Engineer: How does an antibody grip a surface crowded with carboxylates, where acidic side chains surround small hydrophobic patches? That is the problem at this largely helical site on a CoA-binding protein from an Acidimicrobiia bacterium.

The target: MRDLLKDKQTSVAVVGATDSPGKYGGIIYRFLKKKGYVVWAVNPNTETVDGDPAQPHLEDLPSQPDIIDFVVPADVGKVVAEEVIELGWDNVWLQPGAESPDLIDVLRETGISTIHDDCIMVQVNQIPG

The starting Fv: VH: EVQLVESGGGLVQPGGSLRLSCAASGFTFSNYAIHWVRQAPGKGLEWVGLIIVKKGITIYDPKFQDRATISADNSKNTAYLQMNSLRAEDTAVYYCARSRRRAFAYWGQGTLVTVSS VL: DIQMTQSPSSLSASVGDRVTITCRASRDIYNLLNWYQQKPGKAPKVLIYYADSLEEGVPSRFSGSGSGTDYTLTISSLQPEDFATYYCLQLGGYPFTFGQGTKVEIK

A model of the two together, with the target as the first chain:
């Protein structure tokens, strides 16, 4: 999963993307967009993020994202994880504060590649160039 | 047009086995989960389990897990429910369903399984 | 398992009446609740998804509400074609579980 970040055509769905000030969902969304990734906002509570359309659910995205980045509380993340399972999608990245042992176990038991306890922005900043 | 058609129901003796089929059309079969739901005569609905067709991953209600097997054949656009060690209480109409927006938006018309001595 | 308690088990009402049916979950299901209508000899039909979203083609007299553990289906003005059994379904956790059903009879 981390190696996908070396490709600027990689698509990242940011679950919890928002324009609300100080929220990591907005910070991560704008960071990845500025770095040149294909980014999609997923948030049922907003229609736009950084001037782009936001989709209420993962199923509403144009296609399967390469990475699904969870920037929501773990209880909300469990609901979104069930949608990932139902879609048969893969590659979930749980930001710090989005993880719980139960959520990690469910994702891994259903064969979903999962990163946790690691910030996607930190990993992007470690890529040369 | 999305369509689901169940088949393979019939009369079976207690302790016997039966394999039900769910033939799908009108969508890319491998991109979806197929669910099995049953309803005993005059009773409510009961979720049996699902298969994530793309990955072959199955999830069951624990009360069926030791005697039910859900599978799929993507080349035939068909999901299967194998039931073993059948009992009288397994008499039901068996439906398959496909979800949309976290709801069972598409159902077959069901196939009746009767378990009788 | 998440237990779904649906009430009432049956009711009789006249055309034009307002009808309410409730489901209570044994824990928070995060609005992952559907309402289904089933007529005799037919497969269930989804009316409401995500607790309060109306499925396309379903008449606007149907509405859903609730959050957390308590959810309600409302029929604002009962019609003769609404004679059916109604079920809630939770998708907040495996295994998915239905309420026991509510039979609505038209007087």
């Amino acid at each position: 999963m981390r190696d996908l970040l070396k490709d600027k055509q990689t698509s990242v769905a940011v679950v919890g993307a928002t324009d609300s000030p100080g929220k990591y969902g907005g910070i991560i969304y704008r960071f990845l967009k500025k770095k040149g990734y294909v980014v999609w906002a997923v948030n049922p509570n907003t229609e736009t993020v950084d001037g782009d359309p936001a989709q209420p659910h993962l199923e509403d995205l144009p296609s399967q994202p390469d990475i699904i980045d969870f920037v929501v509380p773990a209880d909300v993340g469990k609901v979104v994880a069930e949608e990932v399972i139902e879609l048969g999608w893969d590659n979930v990245w749980l930001q710090p504060g989005a993880e719980s042992p139960d959520l990690i176990d469910v994702l891994r038991e259903t064969g979903i590649s999962t990163i946790h306890d690691d910030c996607i922005m930190v990993q992007v900043n470690q890529i040369p160039g | 047009e999305v369509q689901l058609v169940e088949s393979g129901g019939g009369l079976v003796q207690p302790g016997g086995s039966l394999r039900l089929s769910c033939a799908a059309s009108g969508f890319t079969f491998s991109n979806y989960a197929i669910h099995w739901v049953r309803q005993a005569p005059g009773k409510g609905l009961e979720w049996v389990g699902l298969i994530i067709v793309k990955k072959g991953i199955t999830i069951y209600d624990p009360k069926f897990q030791d005697r039910a097997t859900i599978s799929a054949d993507n080349s035939k656009n068909t999901a299967y429910l194998q039931m073993n060690s059948l009992r009288a209480e397994d008499t039901a109409v068996y439906y398959c369903a496909r979800s949309r927006r976290r709801a069972f938006a598409y159902w077959g018309q069901g196939t009746l399984v009767t378990v009788s001595s | 398992d998440i237990q779904m308690t649906q009430s009432p088990s049956s009711l009789s009402a006249s055309v034009g009446d307002r009808v309410t049916i409730t489901c209570r979950a044994s824990r928070d299901i995060y609005n992952l609740l559907n309402w289904y209508q089933q007529k005799p000899g037919k497969a269930p039909k989804v009316l409401i998804y995500y607790a309060d979203s109306l499925e396309e083609g379903v008449p606007s007299r149907f509405s859903g509400s609730g959050s957390g553990t308590d959810y309600t289906l409302t029929i604002s003005s009962l019609q003769p074609e609404d004679f059916a059994t109604y079920y809630c379904l939770q998708l907040g956790g495996y295994p998915f579980t239905f309420g026991q059903g509510t039979k609505v009879e038209i007087k």

Analyst: Buried carboxylates generally need polar partners, while the patches need close packing. Every structure and change in binding here comes from computation, with nothing measured. HC and LC mark the antibody's heavy and light chains, each numbered sequentially; other residues are the target's.

Engineer: What happens with HC H35F and HC R101S together?

Analyst: Predicted affinity falls sharply, and no reliable pose emerges. HC His35 hydrogen-bonds to Glu86, which phenylalanine cannot do. HC Arg101 bonds to Glu59 through its backbone, but serine still removes a positive charge. Either swap could be responsible.

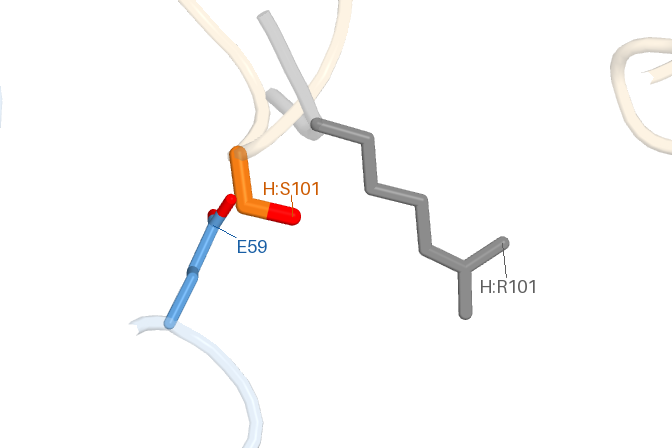
HC R101S near Glu59, overlaid on the earlier pose, with the old side chain gray, the new one orange and target residues blue. Throughout, dashed lines are the polar contacts of just the one model drawn; a bond that most other predictions lack is treated as absent in the text.

Engineer: And HC H35Q alone?

Analyst: Again a large fall in predicted affinity, with the pose uncertain. Glutamine can donate hydrogen bonds, so Glu86 may depend on histidine's particular geometry.

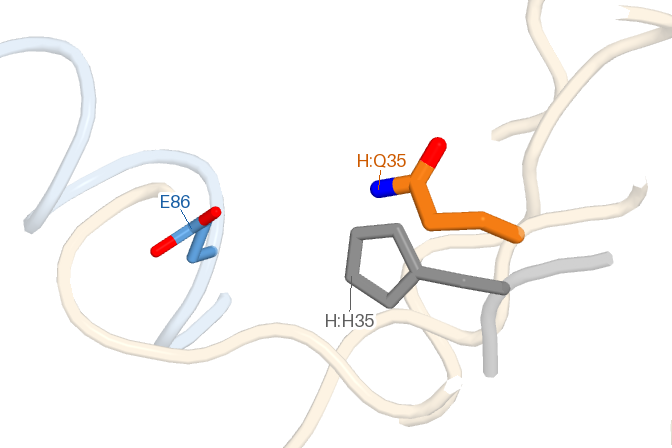
HC H35Q beside Glu86.

Engineer: What about HC I57K in CDR-H2?

Analyst: Predicted affinity rises, making this the incumbent. Lysine packs against Thr110 as isoleucine does, and its charge plausibly suits the acidic surface. HC Lys55 gives up a bond to the Trp89 backbone and settles against Gly111, while HC Ile52 reaches Thr110 and LC Tyr30 reaches Val76.

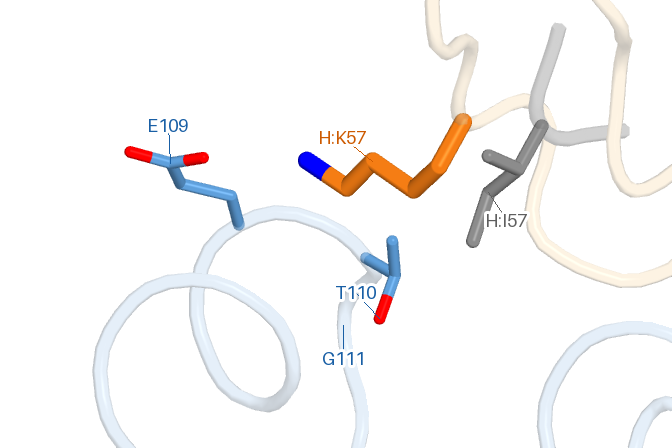
HC I57K with Glu109, Thr110 and Gly111.

Engineer: Suppose we combine HC R102L and LC Y94L.

Analyst: Predicted affinity decreases steeply, leaving no trustworthy pose. In the incumbent, HC Arg102 lies against Glu82 and Glu83 and forms a salt bridge with Glu82; LC Tyr94 contacts Glu82 and Ile85. Leucines offer those acids no polar partner, though the two effects cannot be separated.

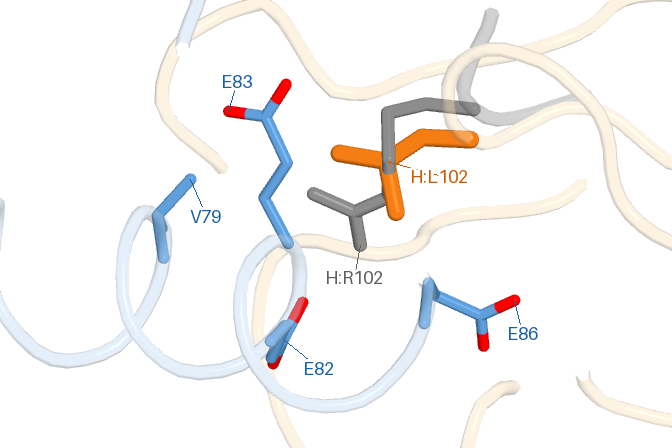
HC R102L overlaid on the earlier pose, with Val79, Glu82, Glu83 and Glu86.

Engineer: How does HC S99M fare in CDR-H3?

Analyst: Predicted affinity falls. Serine's hydrogen bond to Glu86 goes, and methionine only grazes Glu59 and Glu86. HC Lys55 also loses its links to Asp90 and Gly111. New contacts, including a salt bridge from HC Arg101 to Asp60, apparently don't compensate.

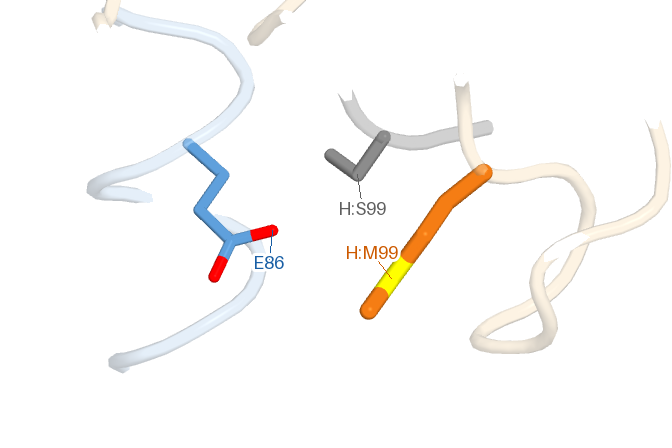
HC S99M beside Glu86.

Engineer: What does LC D52S do?

Analyst: It brings a large decrease in predicted affinity, and the pose becomes doubtful. LC Asp52 has no consistent contact with the target, so contacts don't explain this.

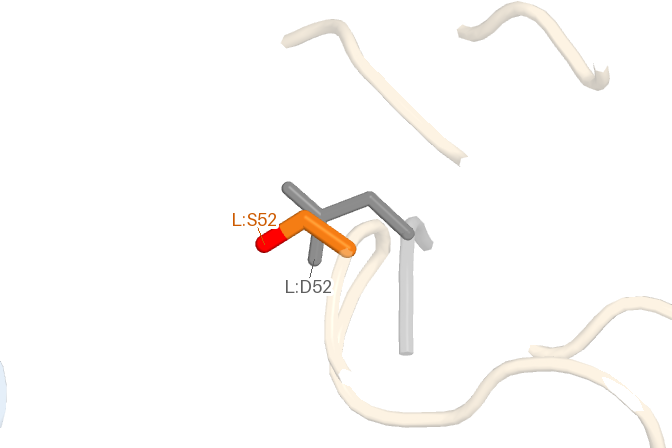
LC D52S, with no target residue near enough to draw.

Engineer: And LC L32V in CDR-L1?

Analyst: Predicted affinity increases, and the swap is kept. Leucine packs against Val79, whereas valine hardly reaches it, so the smaller residue may let its neighbours settle. LC Tyr30 gains a hydrogen bond to Asp75, the LC Tyr94 backbone bonds to Glu82, and HC Arg102 meets Glu86. Packing of LC Tyr30 on Val76 and LC Phe96 on Glu82 is lost.

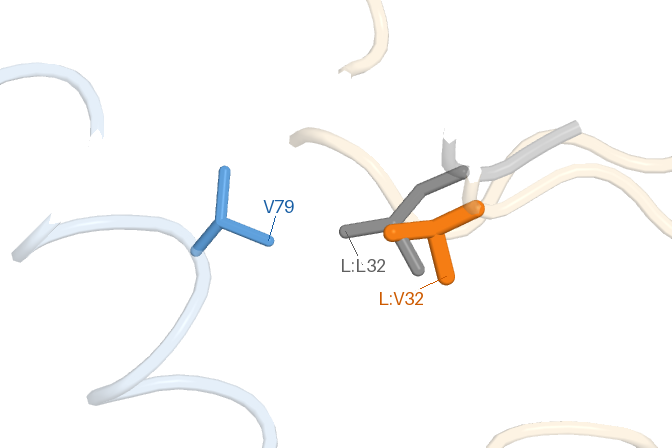
LC L32V beside Val79.

Engineer: What about HC S99M paired with LC F96Y?

Analyst: Predicted affinity rises, and both swaps join the incumbent. LC Phe96 merely brushes Glu82 and Glu86, while tyrosine hydrogen-bonds to Glu82. Methionine replaces serine's bond to Glu86 with packing. Since HC S99M alone was unfavorable, the tyrosine is a tempting explanation, but it is never tested alone and the background now includes LC Val32.

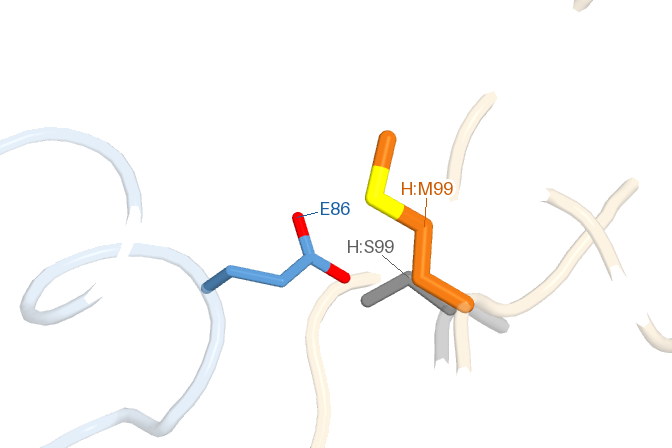
HC S99M, one of the paired swaps, beside Glu86.

Engineer: Does HC A33L change anything?

Analyst: Predicted affinity holds about level, so the incumbent stays. Alanine scarcely contacts Glu86, and leucine packs against both it and Ile85. That gain may be offset as HC His35 loses packing on Glu86 and HC Lys55 loses its salt bridge to Asp90.

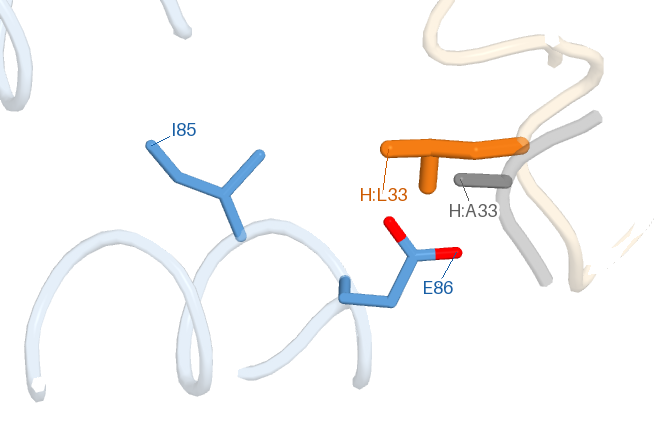
HC A33L with Ile85 and Glu86.

Engineer: And HC A33Y?

Analyst: Predicted affinity falls a long way, without a dependable pose. A space that accepts alanine or leucine is probably too tight for an aromatic ring.

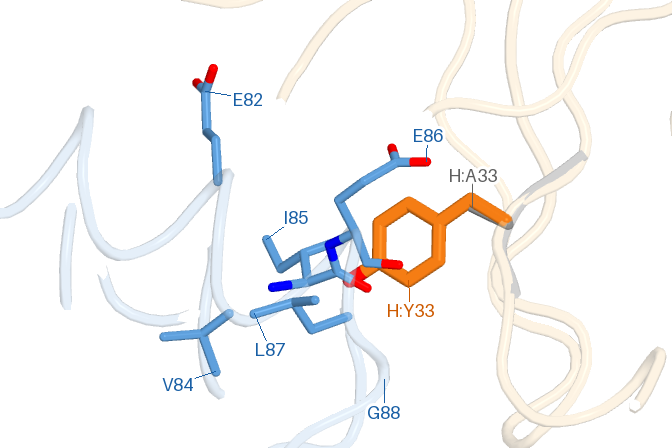
HC A33Y overlaid on the earlier pose, with Glu82, Val84, Ile85, Glu86, Leu87 and Gly88.

Engineer: How about HC I52M with LC Y50S?

Analyst: There is a large fall in predicted affinity. Methionine keeps isoleucine's contacts with Ile85 and Thr110, but serine all but loses tyrosine's packing against His57. The pose moves, and LC Tyr30 leaves Val79. The missing ring may matter, although neither swap is isolated.

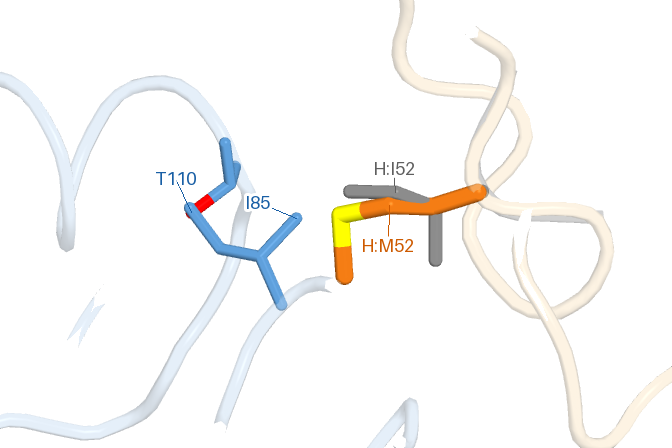
HC I52M with Ile85 and Thr110.

Engineer: What of LC Y50F together with LC Y94W?

Analyst: Predicted affinity decreases. Phenylalanine contacts Pro44 instead of His57. Tryptophan keeps tyrosine's Glu82 contacts, adds packing on Ile85 and Glu86, and hydrogen-bonds to Glu86. However, HC His35 loses its hold on Glu86, perhaps displaced by the larger ring. Either swap could account for the result.

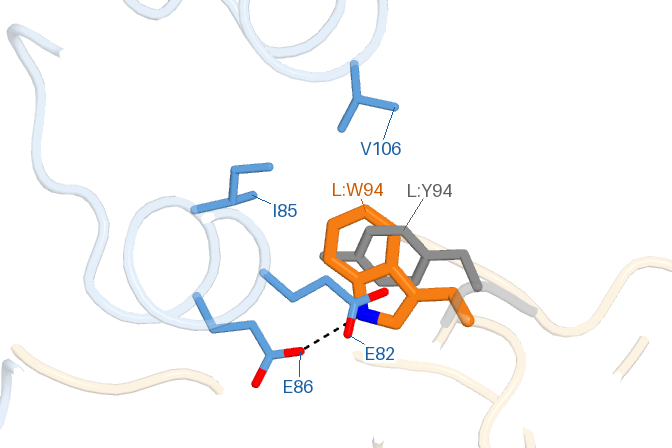
LC Y94W with Glu82, Ile85, Glu86 and Val106.

Engineer: What if HC M99A shortens that side chain?

Analyst: Predicted affinity is essentially unchanged, and methionine stays. Alanine also packs against Glu86, and HC Arg102 gains a salt bridge to that acid. Methionine's length therefore seems dispensable, which fits LC Tyr96 supplying the earlier gain.

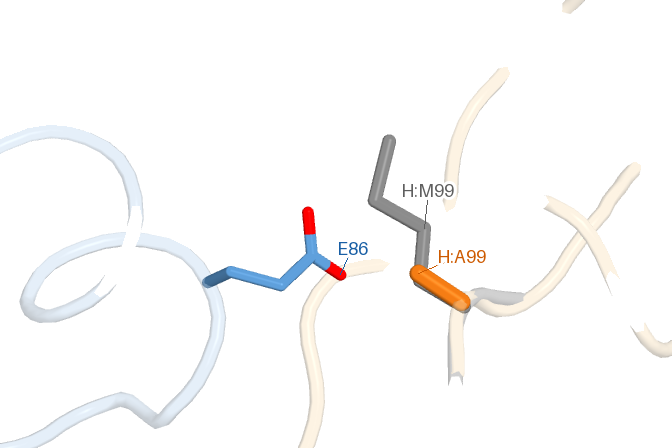
HC M99A beside Glu86.

Engineer: And LC Y30W?

Analyst: Predicted affinity decreases greatly. Tryptophan retains tyrosine's contacts with Asp75 and Val79 but misses Val76, and HC His35 loses packing on Glu86, although HC Lys55 and HC Arg101 gain polar contacts. The larger ring may fit poorly; the contacts only partly explain so large a loss.

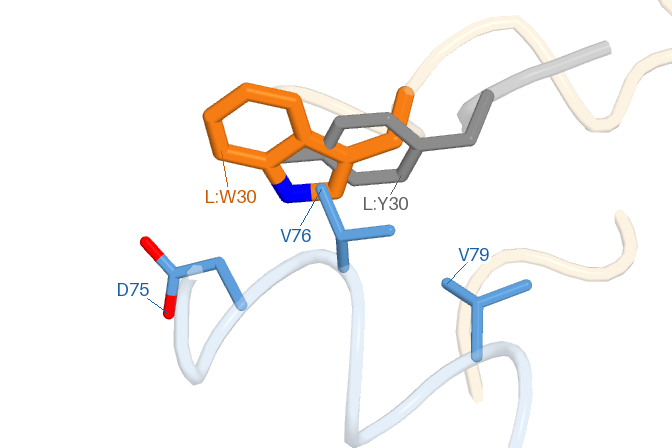
LC Y30W with Asp75, Val76 and Val79.

Engineer: Which design comes out best overall?

Analyst: The incumbent carrying HC I57K, HC S99M, LC L32V and LC F96Y. Its predicted affinity is far above the starting design's, and its interface is confidently modelled.

Its sequences: VH: EVQLVESGGGLVQPGGSLRLSCAASGFTFSNYAIHWVRQAPGKGLEWVGLIIVKKGKTIYDPKFQDRATISADNSKNTAYLQMNSLRAEDTAVYYCARMRRRAFAYWGQGTLVTVSS VL: DIQMTQSPSSLSASVGDRVTITCRASRDIYNVLNWYQQKPGKAPKVLIYYADSLEEGVPSRFSGSGSGTDYTLTISSLQPEDFATYYCLQLGGYPYTFGQGTKVEIK

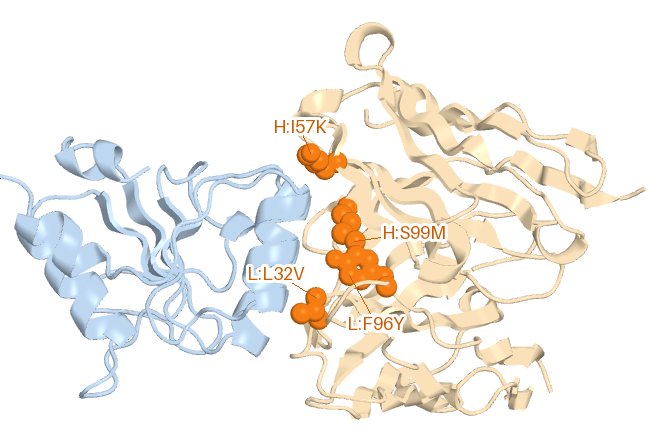
The final complex, with the target pale blue, the binder pale orange and side chains that differ from the start as orange spheres.

Engineer: So what does this target want from a binder?

Analyst: The predictions favor well-placed polar partners for the central acids: HC His35 for Glu86, and LC Tyr96 and the LC Tyr94 backbone for Glu82. They favor positive residues nearby, with HC Lys55 at Asp90, HC Lys57 against Thr110 and HC Arg102 against Glu83, while the HC Arg101 backbone holds Glu59.

Packing comes from HC Ile52 on Ile85 and Thr110, HC Ile59 on Thr110, LC Tyr50 on His57, and LC Tyr30 across Asp75, Val76 and Val79. Valine is preferred to leucine at LC 32, and HC 99 accepts methionine or alanine in the final setting.

The predictions argue against replacing HC His35 or LC Asp52, putting tyrosine at HC 33 or tryptophan at LC 30, and, on evidence from paired swaps only, stripping the polar side chains around Glu82 or altering LC Tyr50.